The target is a SIP domain-containing protein from Citricoccus.

Target sequence: MSGASHFLFVGDHRDVELIARILATLPDTSYGQVFIEVPSDQCIVPIAAPQGMTVHWLLNSPQDAPAAPGDRALQALNAWAVEWMADHLTGHDLPYLMWVGCHGNLGVSERCRDLSAVNGELHLHHPHFH

Starting nanobody, numbered sequentially rather than by an antibody scheme: EVQLVESGGGLVQPGGSLRLSCAASGFSIRFSFIAWFRQAPGKEREGVSGIVALFDETYYADSVKGRFTISSDNAKNTVYLQMNSLRPEDTAVYYCARGFLGDDVTLDPDDMDYWGKGTLVTVSS

Predicted complex (target, then binder):
């Protein structure tokens, strides 16, 4: 578990179970943020996580300006990167581990590809980016 | 820099054994799906075995079940493939690859984002 202490999880409703499984394996000293996009507040469920992890639910509902699945998650990813990584994306030994689901959202995949291309030592896990 | 370096290939007689190693650097194997693929001359690259170290979950192609065992050593950041009861049809270049940690991992080369350069295994009399 060397190196990583600050975790980011970004997903949609299909990723909830896997994210919960991963969070259950993390040391109690872990900290960071979880962003999960769901189609309604009825999809919000309790998630056990280390005390330093904050879970943020992102509603993609008809009452708001509706967005394509994963678009709220992409906004959260971008905001997080600006807040935590903007001055450090070119560094080494970064404390971040990023797990980004949202399978099928091209914007999410392109953002993950861009982040990885800027810093090849970034610990970013995302399905199907090339 | 992400790297995967395979070693342990060589020439072995049918029925023999080899242990392949995949040494990873630049990331933690614990949070990855690590898989072995192989490619025989003139054939497509095919999945052999995979491991999700975080959950201690292992995957095997039907052709190698019972003969091959995948394992990991997180302290050394290394994945191993123990190959027993080797047959001539096991002859191939063996590649280590990194994939996404997901609920429903598969041994599909299109799901892998980093590849090693391979190590040759030859099973011959």
């Amino acid at each position: 578990m060397s190196g990583a202490s600050h975790f980011l999880f970004v997903g949609d409703h299909r990723d909830v179970e896997l994210i919960a499984r991963i969070l259950a394996t993390l040391p109690d000293t872990s900290y960071g943020q979880v962003f999960i996009e769901v189609p309604s507040d009825q999809c919000i469920v309790p998630i056990a996580a280390p005390q330093g992890m904050t879970v943020h639910w992102l509603l993609n509902s008809p009452q708001d300006a509706p967005a394509a699945p994963g678009d709220r998650a992409l906004q959260a990813l971008n905001a997080w990167a600006v807040e935590w990584m903007a001055d450090h994306l070119t560094g080494h030994d970064l404390p971040y581990l990023m797990w980004v689901g949202c399978h099928g959202n091209l914007g999410v995949s392109e953002r993950c590809r861009d982040l990885s291309a800027v810093n090849g030592e970034l610990h970013l896990h995302h399905p199907h980016f090339h | 820099e992400v790297q995967l370096v395979e070693s342990g290939g060589g020439l072995v007689q049918p029925g023999g054994s080899l242990r392949l190693s995949c040494a990873a650097s630049g990331f933690s194997i614990r949070f990855s799906f690590i898989a072995w693929f192989r490619q025989a001359p003139g054939k497509e690259r095919e999945g052999v075995s995979g491991i999700v170290a975080l959950f201690d979950e292992t995957y095997y192609a039907d052709s190698v079940k019972g003969r091959f065992t995948i394992s990991s050593d997180n302290a050394k950041n290394t994945v191993y493939l123990q190959m027993n009861s080797l047959r001539p049809e096991d002859t191939a270049v063996y590649y280590c690859a990194r994939g996404f940690l997901g609920d429903d991992v598969t041994l599909d080369p299109d799901d892998m984002d980093y590849w090693g350069k391979g190590t040759l295994v030859t099973v011959s009399s």

All structures and binding outcomes described here are computed predictions, not assay results.

## Mutant 1: F100Y

The F100Y variant shows poorer predicted binding than the starting nanobody, which remains the parent sequence. In CDR3, Phe100 rests against the target's Trp99, His125, His126 and Pro127. Tyrosine adds only a hydroxyl, which may be hard to accommodate there, but the mutant has no reliable bound model to confirm this.

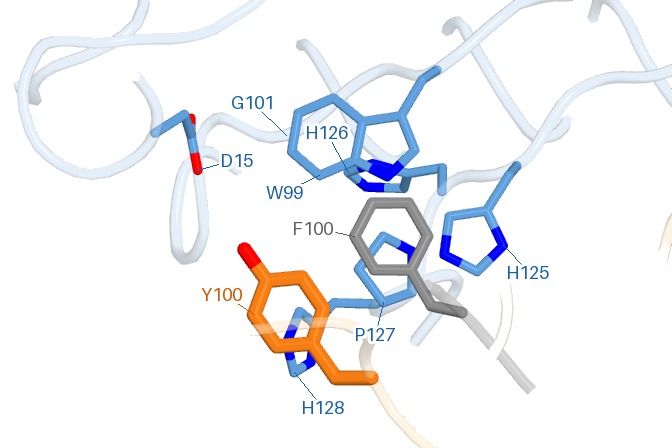
F100Y near target Trp99 and His125 to His128, with the old side chain gray, the new one orange and target residues blue. Dashes in these pictures mark polar contacts in a single prediction; the text counts only contacts that most of the models share.

## Mutant 2: F31M

With F31M in CDR1, the binder is predicted to bind more weakly than the parent sequence. Phe31 contacts target Leu26, Leu97 and His125, with a backbone hydrogen bond to His125. The mutant cannot be placed with confidence, but a flat ring plausibly suits this largely nonpolar patch better than a flexible chain.

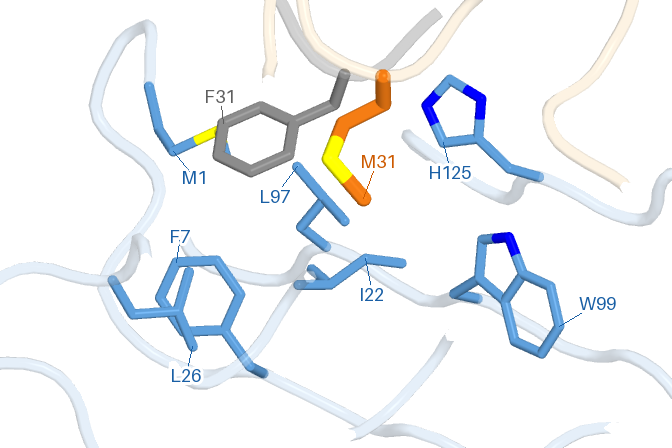
F31M among target Phe7, Leu26, Leu97 and His125.

## Mutant 3: F31Y and L101I

Predicted affinity for F31Y with L101I is improved, and this mutant becomes the parent sequence. Tyr31 keeps a ring against target Leu26 and Leu97 and now meets Phe7 in place of His125. In CDR3, Ile101 preserves the backbone hydrogen bond to target Trp99, while its packing moves from Ile22 to Leu18. The whole pose also shifts, and neither substitution can be credited separately.

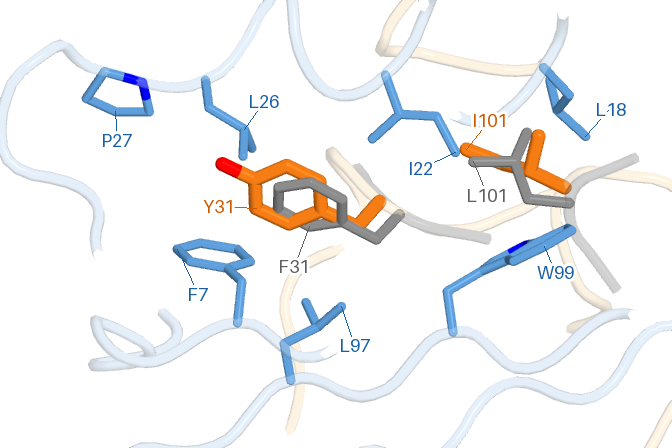
F31Y and L101I with target Phe7, Leu18, Ile22, Leu26, Leu97 and Trp99.

## Mutant 4: D103K and D111E

Taken together, D103K and D111E are expected to leave the binder far less tightly bound, and both are discarded. In the parent's CDR3, Asp103 only grazes target Phe129, whereas Asp111 lies against His128 and His130 and hydrogen-bonds to the latter. The longer glutamate might spoil that bond, although no dependable pose emerges and the lysine could also contribute.

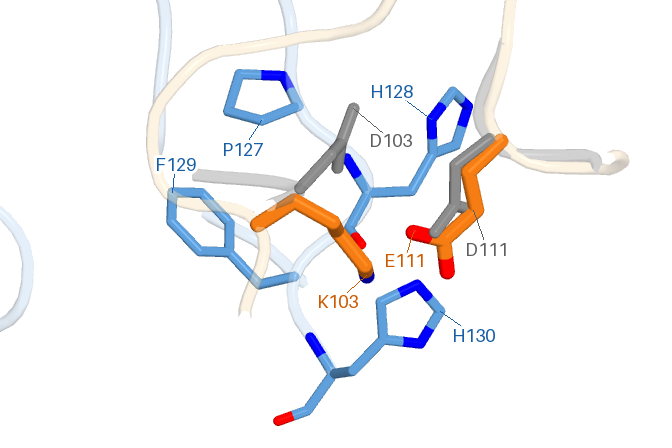
D103K and D111E, overlaid on the parent pose, near target Pro127 to His130.

## Mutant 5: S28W, G102S and D103R

The variant combining S28W, G102S and D103R shows far better predicted binding and becomes the parent sequence. In CDR1, Ser28 touches target Ser2, whereas the much larger Trp28 packs against and hydrogen-bonds to target Tyr96, which the binder's Tyr31 now also contacts.

In CDR3, Ser102 settles against target Pro127 and Phe129, which glycine only brushes. Arg103 forms a salt bridge with target Asp15 and lies against Arg14, despite their like charges. Added packing and the new charge pair probably outweigh that repulsion, but this mutant does not separate the three contributions.

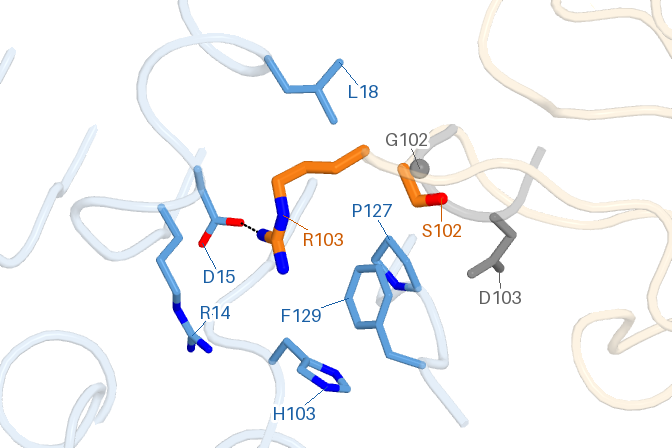
G102S and D103R near target Arg14, Asp15, Pro127 and Phe129, with the earlier binder overlaid on the new pose.

## Mutant 6: L54Y

The L54Y binder is predicted to bind far more weakly than the parent sequence. Leu54, in CDR2, sits against Ile22 and Thr25 on a target helix. No trustworthy pose is found with tyrosine, whose longer, rigid side chain may not fit this surface. Leucine stays.

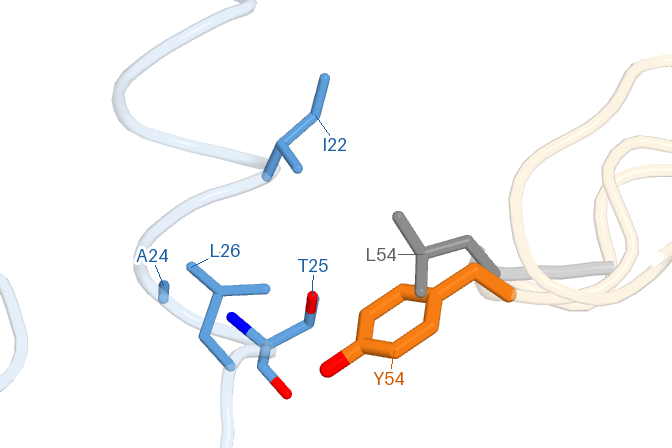
L54Y, overlaid on the parent pose, beside target Ile22, Thr25 and Leu26.

## Mutant 7: W28V and L54W

Computed affinity for W28V with L54W is severely compromised, and neither is kept. Trp54 retains leucine's contacts with target Ile22 and Thr25, reaches Leu26 and adds a hydrogen bond to Thr25. Val28, however, gives up target Tyr96 and touches only Ser2, while the binder's Tyr31 loses target Phe7 and Tyr96. The CDR1 losses may outweigh the new CDR2 contacts, or bulk at position 54 may itself be costly.

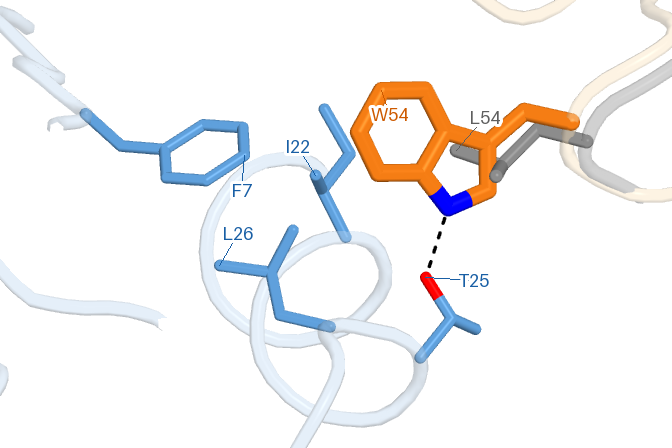
L54W with target Phe7, Ile22, Thr25 and Leu26.

## Mutant 8: F100H

Taken alone, F100H is expected to tighten binding, and it enters the parent sequence. His100 keeps phenylalanine's packing against target His125, His126 and Pro127 and adds a hydrogen bond to His125. Since tyrosine fares worse in an earlier background, the benefit probably depends on a compact ring with a well-placed polar atom more than on polarity itself.

CDR1 adjusts too. Trp28 gains target Gly3, Ala4 and Leu97, while Tyr31 loses its contact with target Tyr96 and a backbone hydrogen bond to His125 present in the preceding parent.

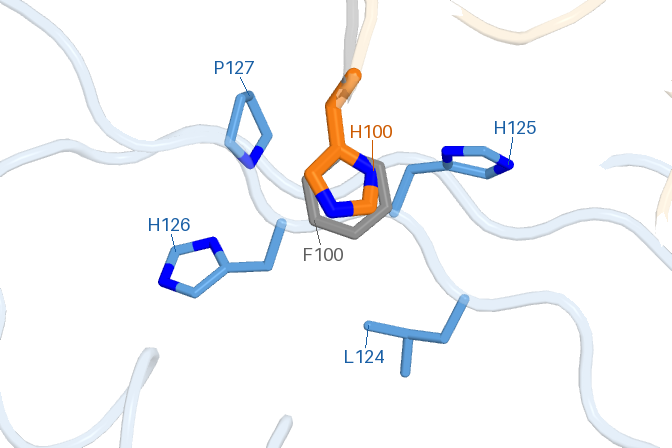
F100H beside target Leu124, His125, His126 and Pro127.

## Mutant 9: D104Q and D111Q

The variant carrying D104Q and D111Q in CDR3 shows far poorer predicted binding and is set aside. Asp104 has no consistent partner on the target, while Asp111 hydrogen-bonds to target His130. The mutant removes both negative charges and yields no reliable pose. Together with mutant 4, this suggests that Asp111 matters, although neither mutant changes it alone.

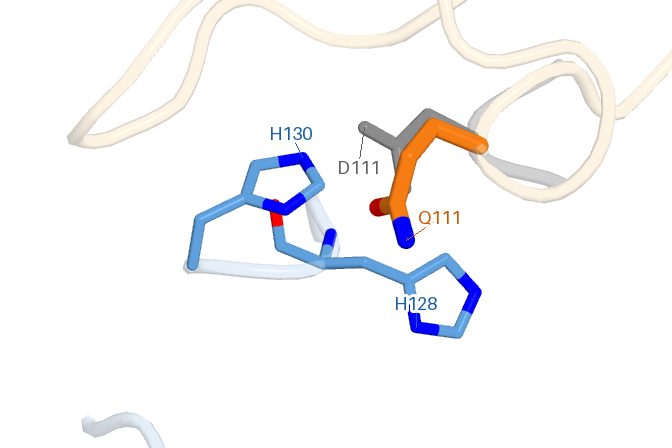
D111Q, overlaid on the parent pose, near target His128 and His130.

## Mutant 10: I101R

With I101R, the binder is modelled as binding far more weakly than the parent sequence, so isoleucine stays. Ile101 combines nonpolar contact with target Leu18 and a backbone hydrogen bond to Trp99. The mutant's placement is uncertain, but a long, charged side chain is probably costly to bury here.

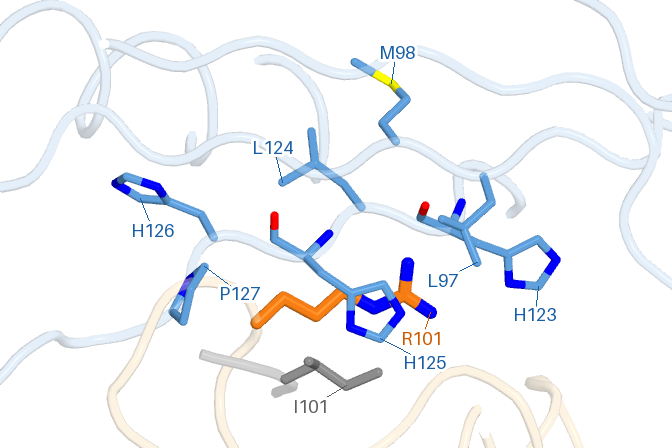
I101R, overlaid on the parent pose, near target Leu97, Met98 and His123 to Pro127.

## Mutant 11: W28V

Predicted affinity for W28V alone is greatly reduced, and tryptophan is retained. In the current parent, Trp28 nestles among the target's N-terminal Met1 to Ala4, Pro95, Leu97 and His123, and hydrogen-bonds to the Ser2 backbone. Valine has neither the broad surface nor the side-chain donor of an indole, and gives no convincing pose. This single substitution isolates the importance of Trp28 and suggests that its loss could account for mutant 7.

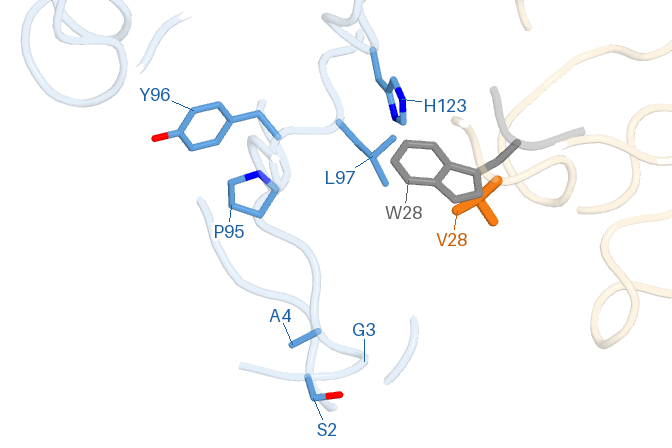
W28V among target Ser2, Gly3, Ala4, Pro95, Leu97 and His123.

## Mutant 12: S32Y, H100S and I101M

Taken together, S32Y, H100S and I101M are expected to loosen binding greatly, and none is carried forward. Ser32, in CDR1, only skims target His125, but His100 and Ile101 engage the target's His125 loop and Leu18, respectively. Losing the histidine ring, adding bulk at position 32 or introducing a flexible methionine could each be responsible, and no settled pose is available to distinguish them.

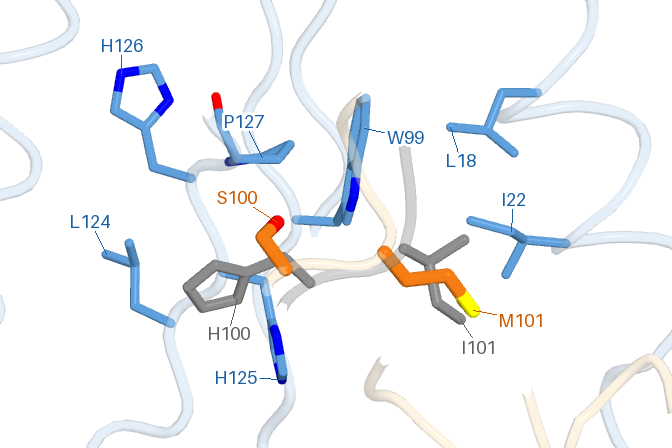
H100S and I101M, overlaid on the parent pose, near target Leu18, Trp99 and His125 to Pro127.

## Mutant 13: Y31E and R103V

The variant with Y31E and R103V shows far poorer computed binding, leaving the parent unchanged. Tyr31 lies against target Phe7 and Leu97, a nonpolar setting ill suited to glutamate. Valine, meanwhile, cannot reproduce the salt bridge from Arg103 to target Asp15. Either loss could matter, though the mutant complex cannot be modelled reliably.

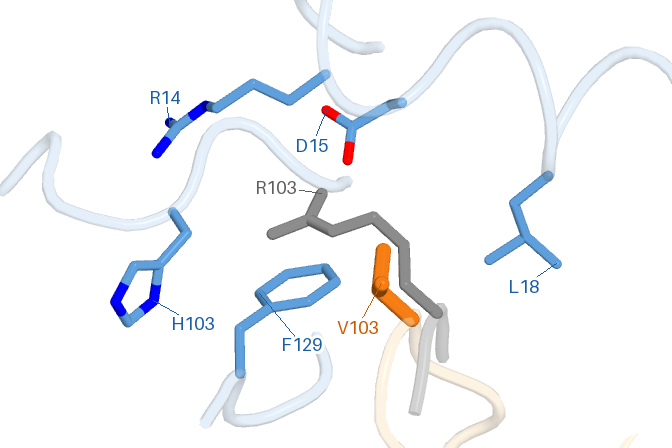
R103V, overlaid on the parent pose, near target Arg14, Asp15 and Phe129.

## Mutant 14: S32L, I101V and D110T

The binder carrying S32L, I101V and D110T is predicted to bind more weakly than the parent sequence and is not kept. Leu32 makes fuller contact with target His125 than serine does, and Val101 preserves both the Leu18 contact and the backbone bond to Trp99. In CDR3, position 110 trades a glancing contact with target His128 for one with His130. These contacts do not explain the decline.

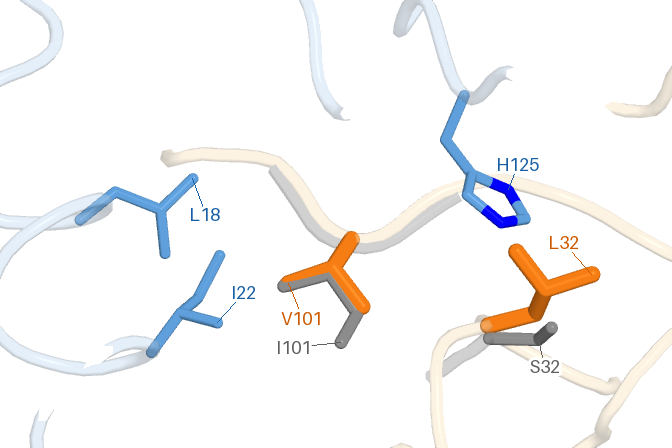
S32L and I101V with target Leu18, Ile22 and His125.

## Mutant 15: S102T

Predicted affinity for S102T is essentially unaltered, and the parent keeps serine. Ser102 contacts target Pro127 and Phe129, whereas Thr102 holds only Pro127. The position appears to tolerate either small hydroxyl side chain.

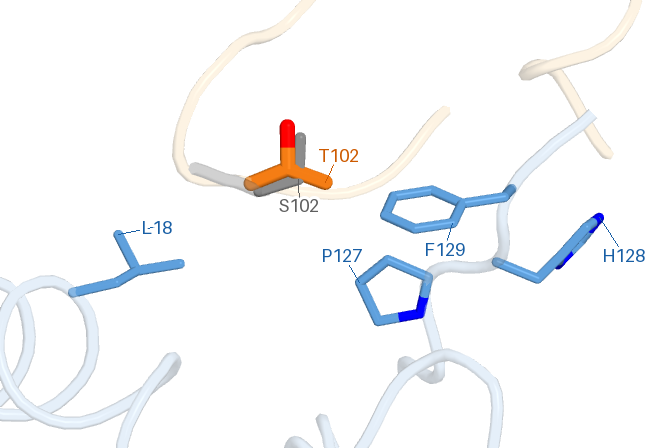
S102T near target Leu18, Pro127, His128 and Phe129.

## What the predictions favor

The best design overall is mutant 8, which carries S28W, F31Y, F100H, L101I, G102S and D103R. Its interface is modelled with confidence, and it is predicted to bind far better than the starting nanobody.

Final sequence: EVQLVESGGGLVQPGGSLRLSCAASGFWIRYSFIAWFRQAPGKEREGVSGIVALFDETYYADSVKGRFTISSDNAKNTVYLQMNSLRPEDTAVYYCARGHISRDVTLDPDDMDYWGKGTLVTVSS

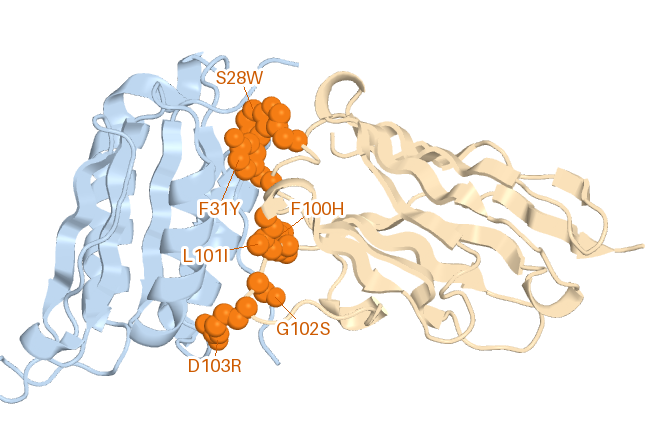
The whole final complex, with the target pale blue, the binder pale orange and side chains that differ from the start as orange spheres.

In CDR1, the predictions favor tryptophan at position 28, against the target's N-terminus, and an aromatic ring at 31, against Phe7 and Leu97. In CDR2, Leu54 and Phe55 cover the target helix around Ile22 and Thr25, and Glu57 pairs with target Arg21, although positions 55 and 57 are never varied.

In CDR3, they favor histidine at 100 for target His125, isoleucine at 101 for Leu18, and serine or threonine at 102 for Pro127. Arginine at 103, paired with target Asp15, and aspartate at 111, bonded to target His130, are also favored, though only on evidence from combined substitutions.

The single substitutions argue against valine at 28, methionine at 31, tyrosine at 54 or 100, and arginine at 101. Overall, the models prefer closely fitted rings and nonpolar side chains, with polar groups placed where the target offers a partner.